Tuning an antibody against an HPt domain protein

The starting design was an antibody Fv that sat across a helix and its adjoining loop in an HPt domain-containing protein from Adhaeribacter arboris. Every structure and outcome here was computed, with no affinity measurement behind it.

Target: MVPKKKPAKIQSSPSLKTRDYNASPPEANYINLTYLQEIAGGDVRFMSDIIILFLQQSPENVKNLNFLAKQNDWENLRKLVHKMRSPITLVGIEKLLKLLTKLEANTSKLIRLESVPSLVNLFTEVWEKAVIELQIKLNNLSQNNLEE

Starting design: VH: DVQLQESGPSLVKPSQTLSLTCSVTGDPGSLDWLSWIRKFPGNRLEYMGYVDTDNDSYYNPSLKSRISITRDTSKNQYYLDLNSVTTEDTATYYCANEDEGYWGQGTLVTVSA VL: DIVLTQSPATLSVTPGNSVSLSCRASQSVFGSLHWYQQKSHESPRLLIKAAKTLLSGIPSRFSGSGSGTDFTLSINSVETEDFGMYFCQQVFSDPETFGGGTKLEIK

Modelled complex:
């Protein structure tokens, strides 16, 4: 169950953003490509195409998610969240899958709906960091491709 | 099906800590969270808080400094600790997953000198 | 905290008649409202969840309606086993809150 009572406060890492400008990007633990690699059967171009598609489409989905939360449109938010599971599963963003599960449960059961905007904000923050890591992994796939 | 059962003392002295256990049987893996709710004399119900399977918790602000809700996954048990009780904490205490309609039988706790 | 106001406080009815119980929220809870029955010395029994969804095992003479701030529990043709306390509960906002209850008693 997504908590019957929302997390009263969404934990954020803004206080952890006092890093040196010369430091590497934040922890790169958002992406696990294992599932995509298994499905692709080692086809690097297929993996790259799936990642590119996600990078192209997910900004509009995240924009719509935020809009629906702001409008208290719980029904359409539930439908969008359900639709977003498959693409996120493919690129392996477990932290987003956990948030989608909470969002889907709350909007399906009509519980803790007051927490939905906060969960969507956290989703957006995680997504922003995941996209950065995913772009890096996409670049690495291109560099390590010794065969076509 | 899920069955919930509260256990603990029926009498606690003022200033002590009230400690209750909720034991979960049947299908404990189907619970995503467990709440504590109490009913005062005079039929007033008060939501106390919950803990979920991610160990995230929520406590009613009216109780926040005095309450702790925890769980032990290996024993399928949930715990309520309420510190510094007064006679105003005399109530019937329930553990519940109220959205699914699972409630324990309730246990009356009297706080008396 | 969201205040739930139940009315009437007591409702006297002859078995066979139909009744409606009111629950009004101090702000919109959308559809996030549950209805319970509680008889003396028993645990609350969930009748209706999410304003309108009748739980399995609850007689079809019970029904729920409403959304936003105004909710109704209806009992069509009250039976003697229906007498007791009825509570509404909002699950939209933390902390969850309960109404003060309506006592359904025999006329």
């Amino acid at each position: 169950m997504v908590p019957k009572k929302k997390p009263a406060k969404i934990q954020s890492s803004p206080s952890l953003k006092t890093r040196d400008y010369n430091a590497s990007p934040p922890e790169a633990n958002y992406i696990n490509l294992t599932y995509l690699q298994e499905i692709a059967g080692g086809d690097v171009r297929f993996m790259s195409d799936i990642i590119i598609l996600f990078l192209q489409q997910s900004p509009e989905n995240v924009k719509n998610l935020n809009f629906l939360a702001k409008q208290n449109d719980w029904e359409n938010l539930r439908k969008l969240v359900h639709k977003m599971r498959s693409p996120i599963t493919l690129v392996g963003i477990e932290k987003l899958l956990k948030l989608l599960t909470k969002l889907e449960a709350n909007t399906s059961k009509l519980i803790r709906l007051e927490s939905v905007p906060s969960l969507v904000n956290l989703f957006t923050e995680v997504w922003e960091k995941a996209v950065i890591e995913l772009q890096i992994k996409l670049n690495n796939l291109s560099q390590n491709n010794l065969e076509e | 099906d899920v069955q919930l059962q509260e256990s603990g003392p029926s009498l606690v002295k003022p200033s002590q800590t009230l400690s209750l256990t909720c034991s979960v049987t049947g299908d404990p893996g189907s619970l995503d969270w467990l709440s504590w709710i109490r009913k005062f004399p005079g039929n007033r119900l008060e939501y106390m808080g919950y803990v979920d399977t991610d160990n995230d918790s929520y406590y009613n602000p009216s109780l926040k400094s005095r309450i702790s809700i925890t769980r032990d996954t290996s024993k399928n048990q949930y715990y309520l600790d309420l510190n510094s009780v007064t006679t105003e904490d005399t109530a019937t205490y329930y553990c519940a997953n109220e959205d699914e309609g699972y409630w324990g039988q309730g246990t009356l706790v009297t706080v008396s000198a | 905290d969201i205040v739930l106001t139940q009315s009437p406080a007591t409702l006297s009815v002859t078995p066979g008649n139909s009744v409606s119980l009111s629950c009004r929220a101090s702000q919109s809870v959308f559809g996030s409202l549950h209805w319970y029955q509680q008889k003396s010395h028993e645990s609350p029994r969930l009748l209706i969840k999410a304003a309108k969804t009748l739980l399995s095992g609850i007689p079809s003479r019970f029904s729920g309606s409403g959304s936003g701030t105004d909710f109704t529990l209806s009992i069509n043709s009250v039976e003697t086993e229906d007498f007791g306390m009825y509570f509404c509960q909002q699950v939209f906002s933390d902390p969850e809150t309960f109404g003060g209850g309506t006592k359904l008693e025999i006329k």

Numbering is sequential along each chain; antibody residues are marked heavy or light, and unmarked residues are the target's. Light V91 and light F92 paired their backbones with R112 and E114, light S93 hydrogen-bonded to E114, and light S32 to the backbone of L110. Heavy Y50 lay against R112, while heavy D56 and heavy E100 formed salt bridges with K102 and K109.

Round 1. Heavy T53M/S57A/E98D with light F92Y was predicted to stabilize the complex and became the running best. Light Y92, in CDR-L3, kept the phenylalanine's packing against L113 and E114 and added a backbone hydrogen bond with L113. The heavy positions had no lasting contact before or after. Better backbone pairing may have contributed, but no mutation was tested alone.

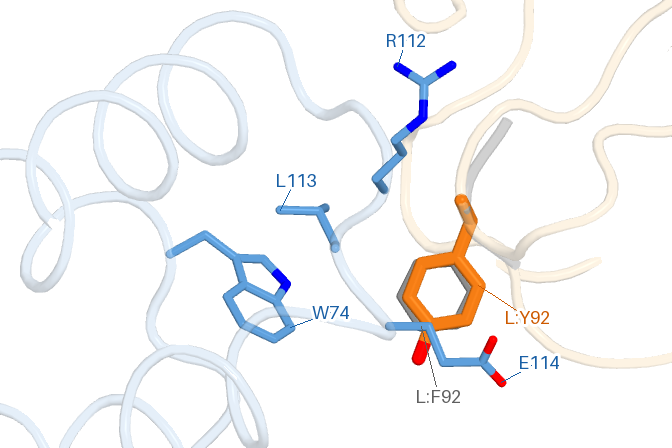
Light F92Y beside W74, R112, L113 and E114, with the old side chain gray, the new one orange and target residues blue. Only one of the repeated predictions is pictured each time, with dashes for its possible hydrogen bonds; some don't hold up in repeat predictions, and the text doesn't count them.

Round 2. Heavy D54E with light F30I/Y92H/S93T was expected to hurt. Light H92 kept the backbone bonds but stopped packing against L113, and light I30 left N72, only grazing W74. Light T93 preserved the bond to E114, and heavy E54 reached K98 and K102. Losing the larger rings may have outweighed that added reach.

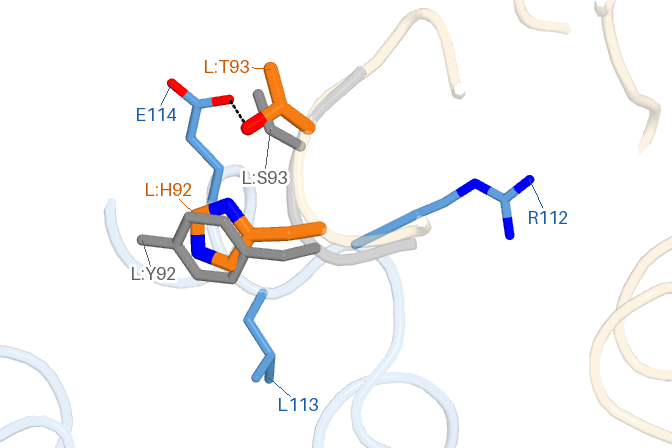
Light Y92H/S93T beside R112, L113 and E114.

Round 3. Heavy S30T/L34Y/E100D with light D94T was expected to help, and these mutations joined the running best. Light T94 gave up a salt bridge with R112, and none of the new heavy side chains steadily touched the target. Elsewhere, heavy W33 settled against A105 and N106, and heavy M53 against K102. The benefit may have been indirect, since the mutated residues' own contacts did not explain it.

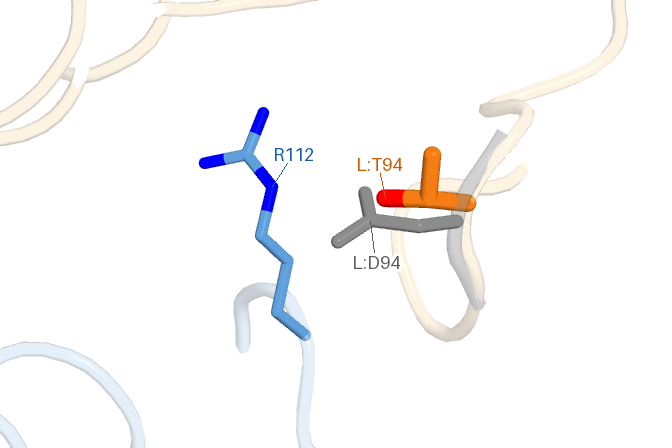
Light D94T beside R112.

Round 4. Heavy Y50D/D56H with light S32K/V91Y was predicted to destabilize the complex severely. The antibody adopted another pose: light K32 and light Y91 met E94 instead of the L110–R112 loop, heavy D50 left R112 for K102, and heavy H56 reached S118 and L119. The bulkier light side chains plausibly did not fit against the loop.

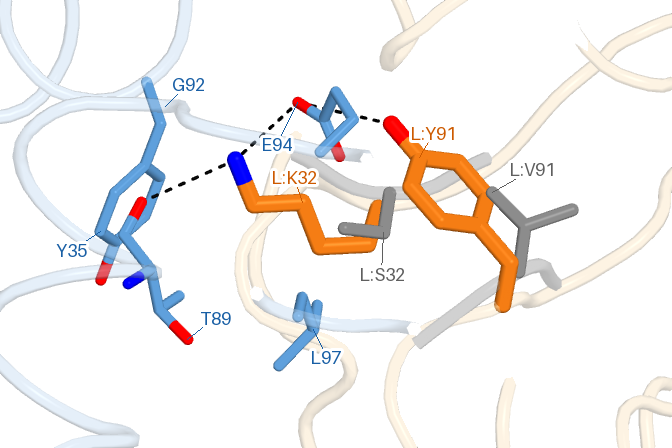
Light S32K/V91Y near T89 and E94, with the old binder laid onto the new pose.

Round 5. For heavy Y50W/M53R/D98T with light S93V, the prediction was a less stable complex. Heavy W50 still lay against R112, but heavy T98 lost the salt bridge to it, and heavy R53 came away from the similarly charged K102. Light V93, lacking a hydroxyl, touched E114 without hydrogen-bonding. The lost polar pairings were a likely cost.

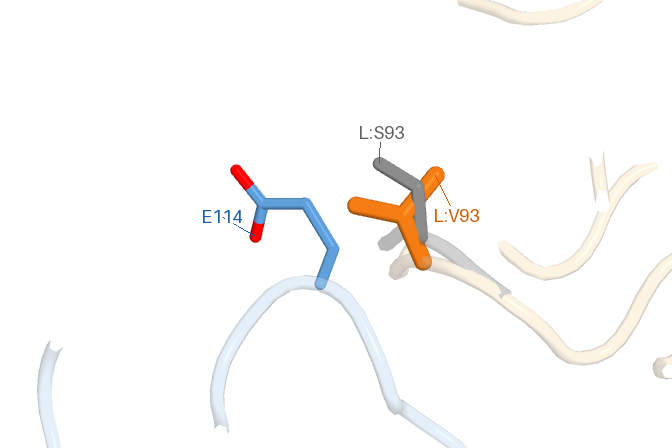
Light S93V beside E114.

Round 6. Heavy D32E/Y50D with light F30R/Y92G was expected to hurt badly, and no reliable pose emerged. The mutations lengthened an acid paired with K109 and stripped aromatic rings from R112, from N72 and W74, and from L113 and E114. That was perhaps too much packing to lose at once.

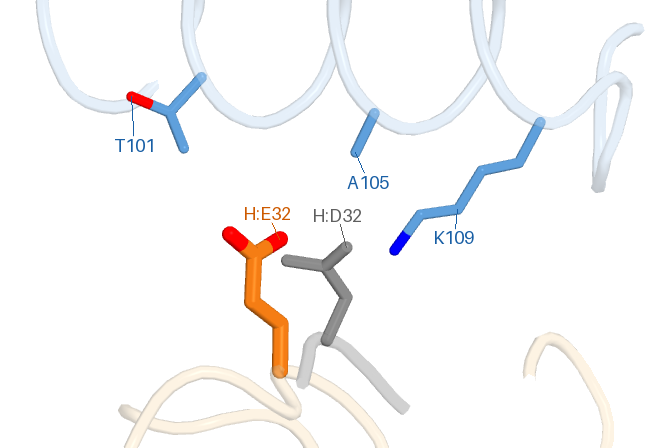
Heavy D32E near T101, A105 and K109, laid onto the earlier pose.

Round 7. Heavy D32Y with light F30Y/S93N/T94H was predicted to destabilize the complex. Heavy Y32 packed against A105 and K109 but could not replace the aspartate's salt bridge, and light N93 lost the hydrogen bond to E114. Light Y30 gained one to N72, and heavy D100 took over from heavy D99 at K109, apparently without making up the difference.

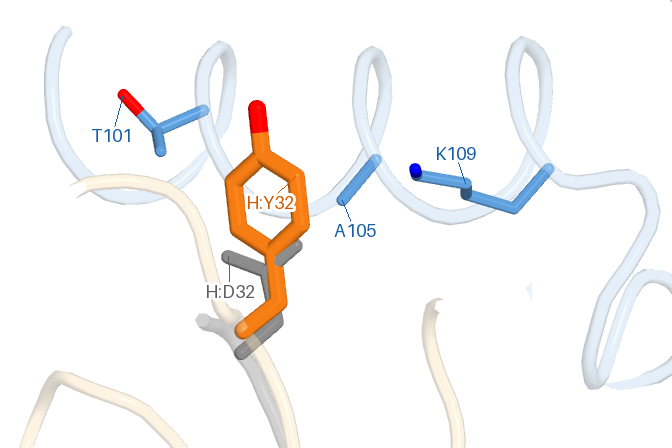
Heavy D32Y beside T101, A105 and K109.

Round 8. Heavy D52E/D54R with light A50S/S93L brought a large predicted loss of stability. The antibody could not be placed with confidence. Both CDR-H2 aspartates had paired with K102, so an arginine there may have been repelled, while light L93 lacked the hydroxyl that had bonded to E114.

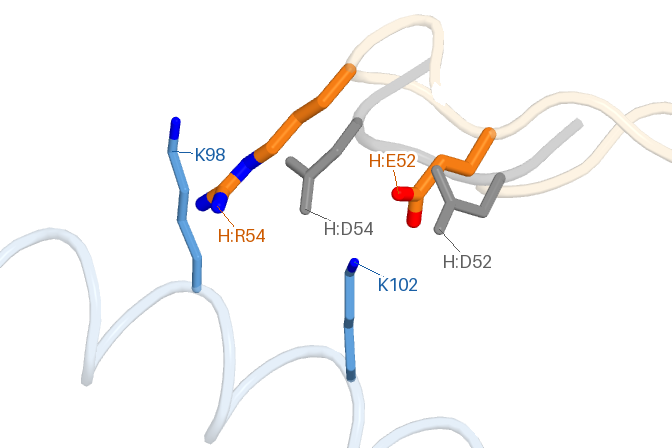
Heavy D52E/D54R near K98 and K102, laid onto the earlier pose.

Round 9. Heavy D52E/D54F with light S32T/E96Y was also expected to hurt greatly, leaving the pose uncertain. Rings replaced acids that had paired with K102 and R112, suggesting that bulk was no substitute for charge. Heavy D52E, shared with the previous round, could also have contributed.

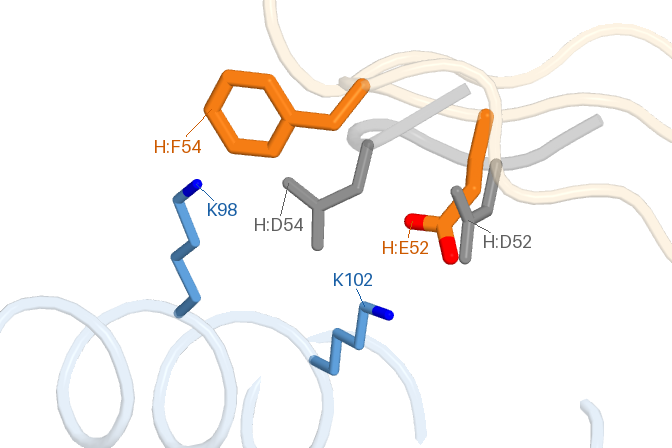
Heavy D52E/D54F near K98 and K102, laid onto the earlier pose.

Round 10. Heavy D99F with light V91Y/Y92R/T94Y was predicted to be strongly destabilizing. The antibody relocated, losing CDR-L3's backbone pairing, and heavy F99 lay against K95 where the aspartate had paired with K109. As in round 4, light Y91 met E94, hinting again that tyrosine was too large for the valine's place against I111.

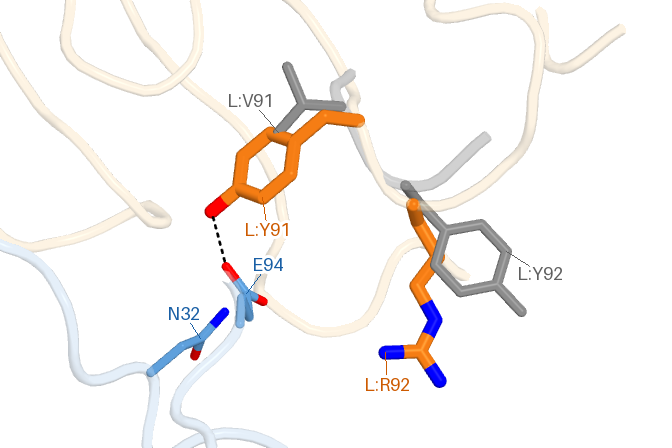
Light V91Y/Y92R near target N32 and E94, with the old binder laid onto the new pose.

Round 11. Heavy D54K/D98N with light V91L/Y92K was expected to hurt severely and yielded no dependable pose. It reversed a charge facing K102, neutralized one facing R112 and altered the packing along I111 to E114. Added positive charge probably suited this basic surface poorly.

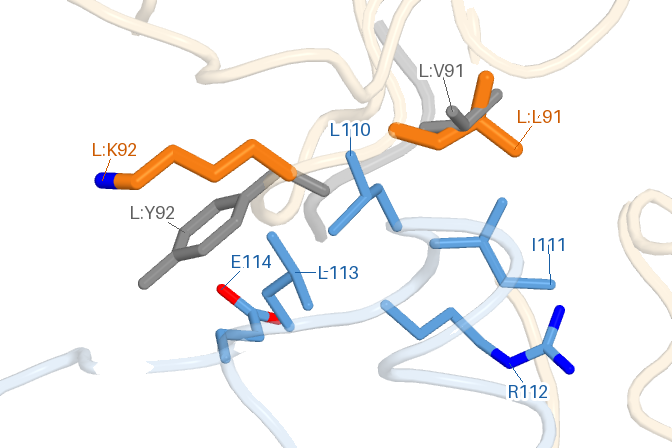
Light V91L/Y92K beside the stretch from L110 to E114.

Round 12. With heavy Y50F/D54S/Y58N and light Y92R, predicted stability fell sharply. No clear pose remained to inspect, but heavy S54 could not keep the salt bridge to K102, and light R92 put a charge where a ring had covered L113. Either could have mattered.

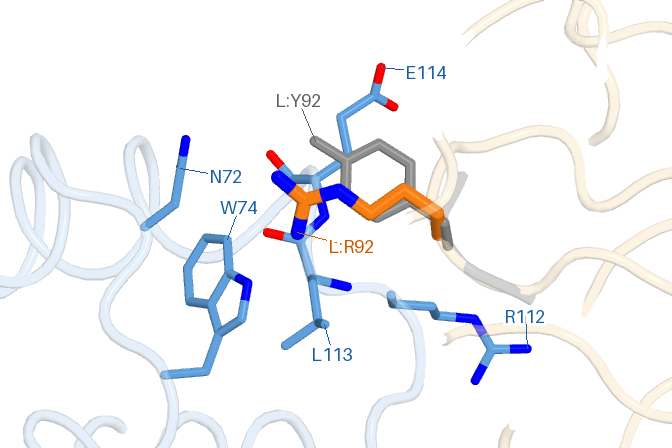
Light Y92R near W74, L113 and E114, laid onto the earlier pose.

Round 13. Heavy M53E/Y58F/D98E with light K52S was expected to make little difference, and the running best stayed. The pose shifted: heavy E53 only brushed K102, heavy E98 lost R112, heavy D32 lost its bridge to K109, and heavy W33 left A105 and N106. The contacts did not explain why these losses cost so little.

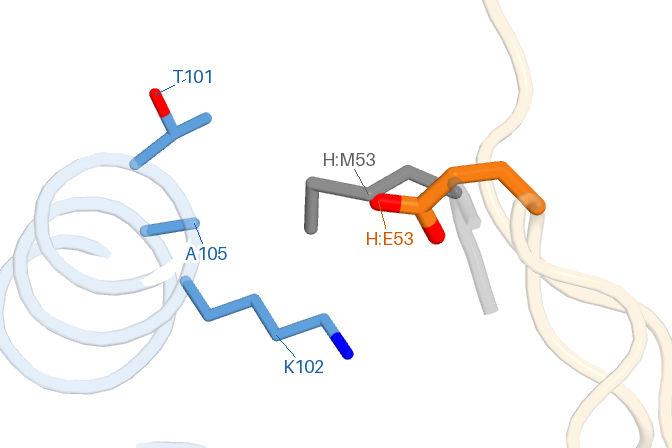
Heavy M53E beside T101, K102 and A105.

Round 14. Heavy D98Q with light F30L/S32F/Y92F was predicted to destabilize the complex greatly, with no trustworthy pose. Light F92 merely restored the starting residue. Likelier causes were a bulky ring replacing the serine bonded to L110, the loss of a ring against W74, or the missing acid opposite R112.

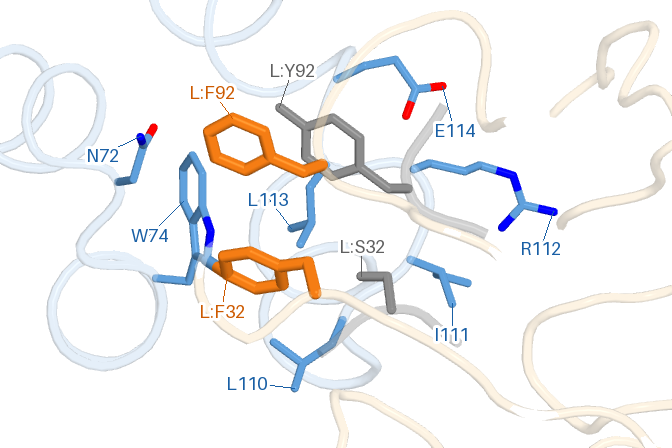
Light S32F/Y92F beside N72, W74 and the stretch from L110 to E114.

Round 15. Heavy D32Y/W33E/Y50D with light Y92I was expected to hurt a great deal. Both new acids formed salt bridges with R112, but heavy D98 lost its own, and heavy Y32 only skimmed K109. Gone too was heavy W33's broad packing over A105, N106, K109, I111 and R112, while light I92 let go of E114. New charge pairs apparently could not repay those losses.

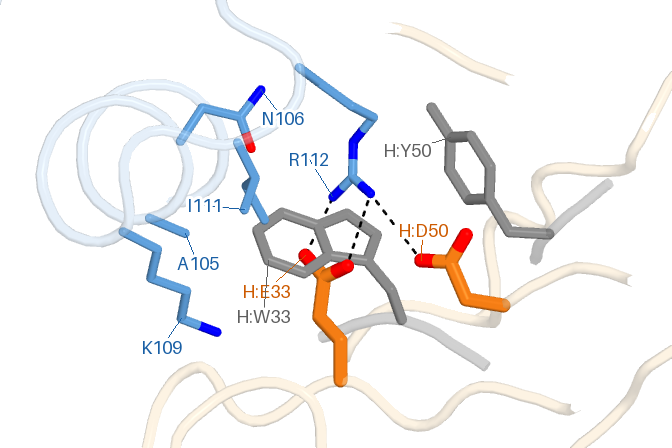
Heavy W33E/Y50D beside A105, N106, K109, I111 and R112.

Round 16. Heavy D32A/Y50K/D54E with light S32Y was predicted to leave the complex far less stable, its pose unresolved. Heavy A32 removed a partner of K109, and heavy K50 brought like charge toward R112. Light Y32 may also have crowded L110, where serine had hydrogen-bonded to the backbone.

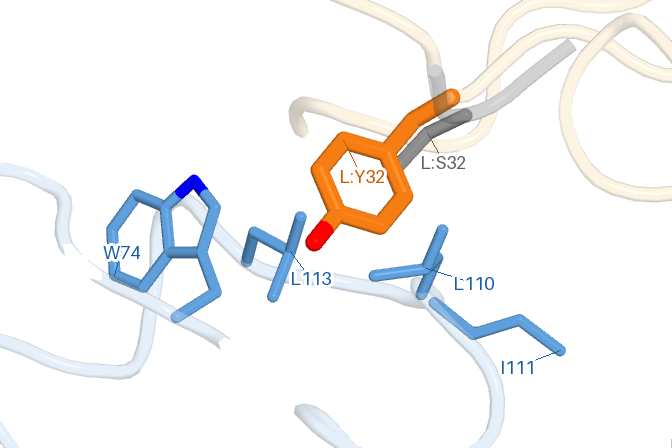
Light S32Y near W74, L110, I111 and L113, laid onto the earlier pose.

The best design overall came from round 3, carrying heavy S30T/L34Y/T53M/S57A/E98D/E100D and light F92Y/D94T. It was predicted to bind better than the start, with moderate confidence in its modelled interface.

Final design: VH: DVQLQESGPSLVKPSQTLSLTCSVTGDPGTLDWYSWIRKFPGNRLEYMGYVDMDNDAYYNPSLKSRISITRDTSKNQYYLDLNSVTTEDTATYYCANDDDGYWGQGTLVTVSA VL: DIVLTQSPATLSVTPGNSVSLSCRASQSVFGSLHWYQQKSHESPRLLIKAAKTLLSGIPSRFSGSGSGTDFTLSINSVETEDFGMYFCQQVYSTPETFGGGTKLEIK

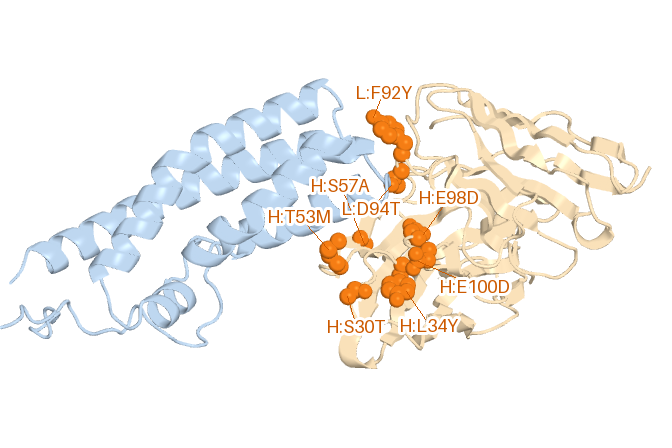
The final complex, with the target pale blue, the binder pale orange and side chains that differ from the start as orange spheres.

The predictions favored acids facing the target's basic residues: heavy D52 and heavy D54 at K102, heavy D32 and heavy D99 at K109, and heavy D98 and light E96 at R112. They favored aromatic packing alongside, with heavy W33 across helix and loop, heavy Y50 on R112, light F30 on N72 and W74, and light Y92 on L113 and E114. Along the loop, they preferred compact light V91, intact CDR-L3 backbone pairing, and small hydroxyl side chains at light 32 and light 93. Because mutations came in groups, each preference remained an inference. On that evidence, the changes to avoid were bulk at light 32 or light 91, positive charge near K102 or R112, and trading the interface's rings for charged side chains.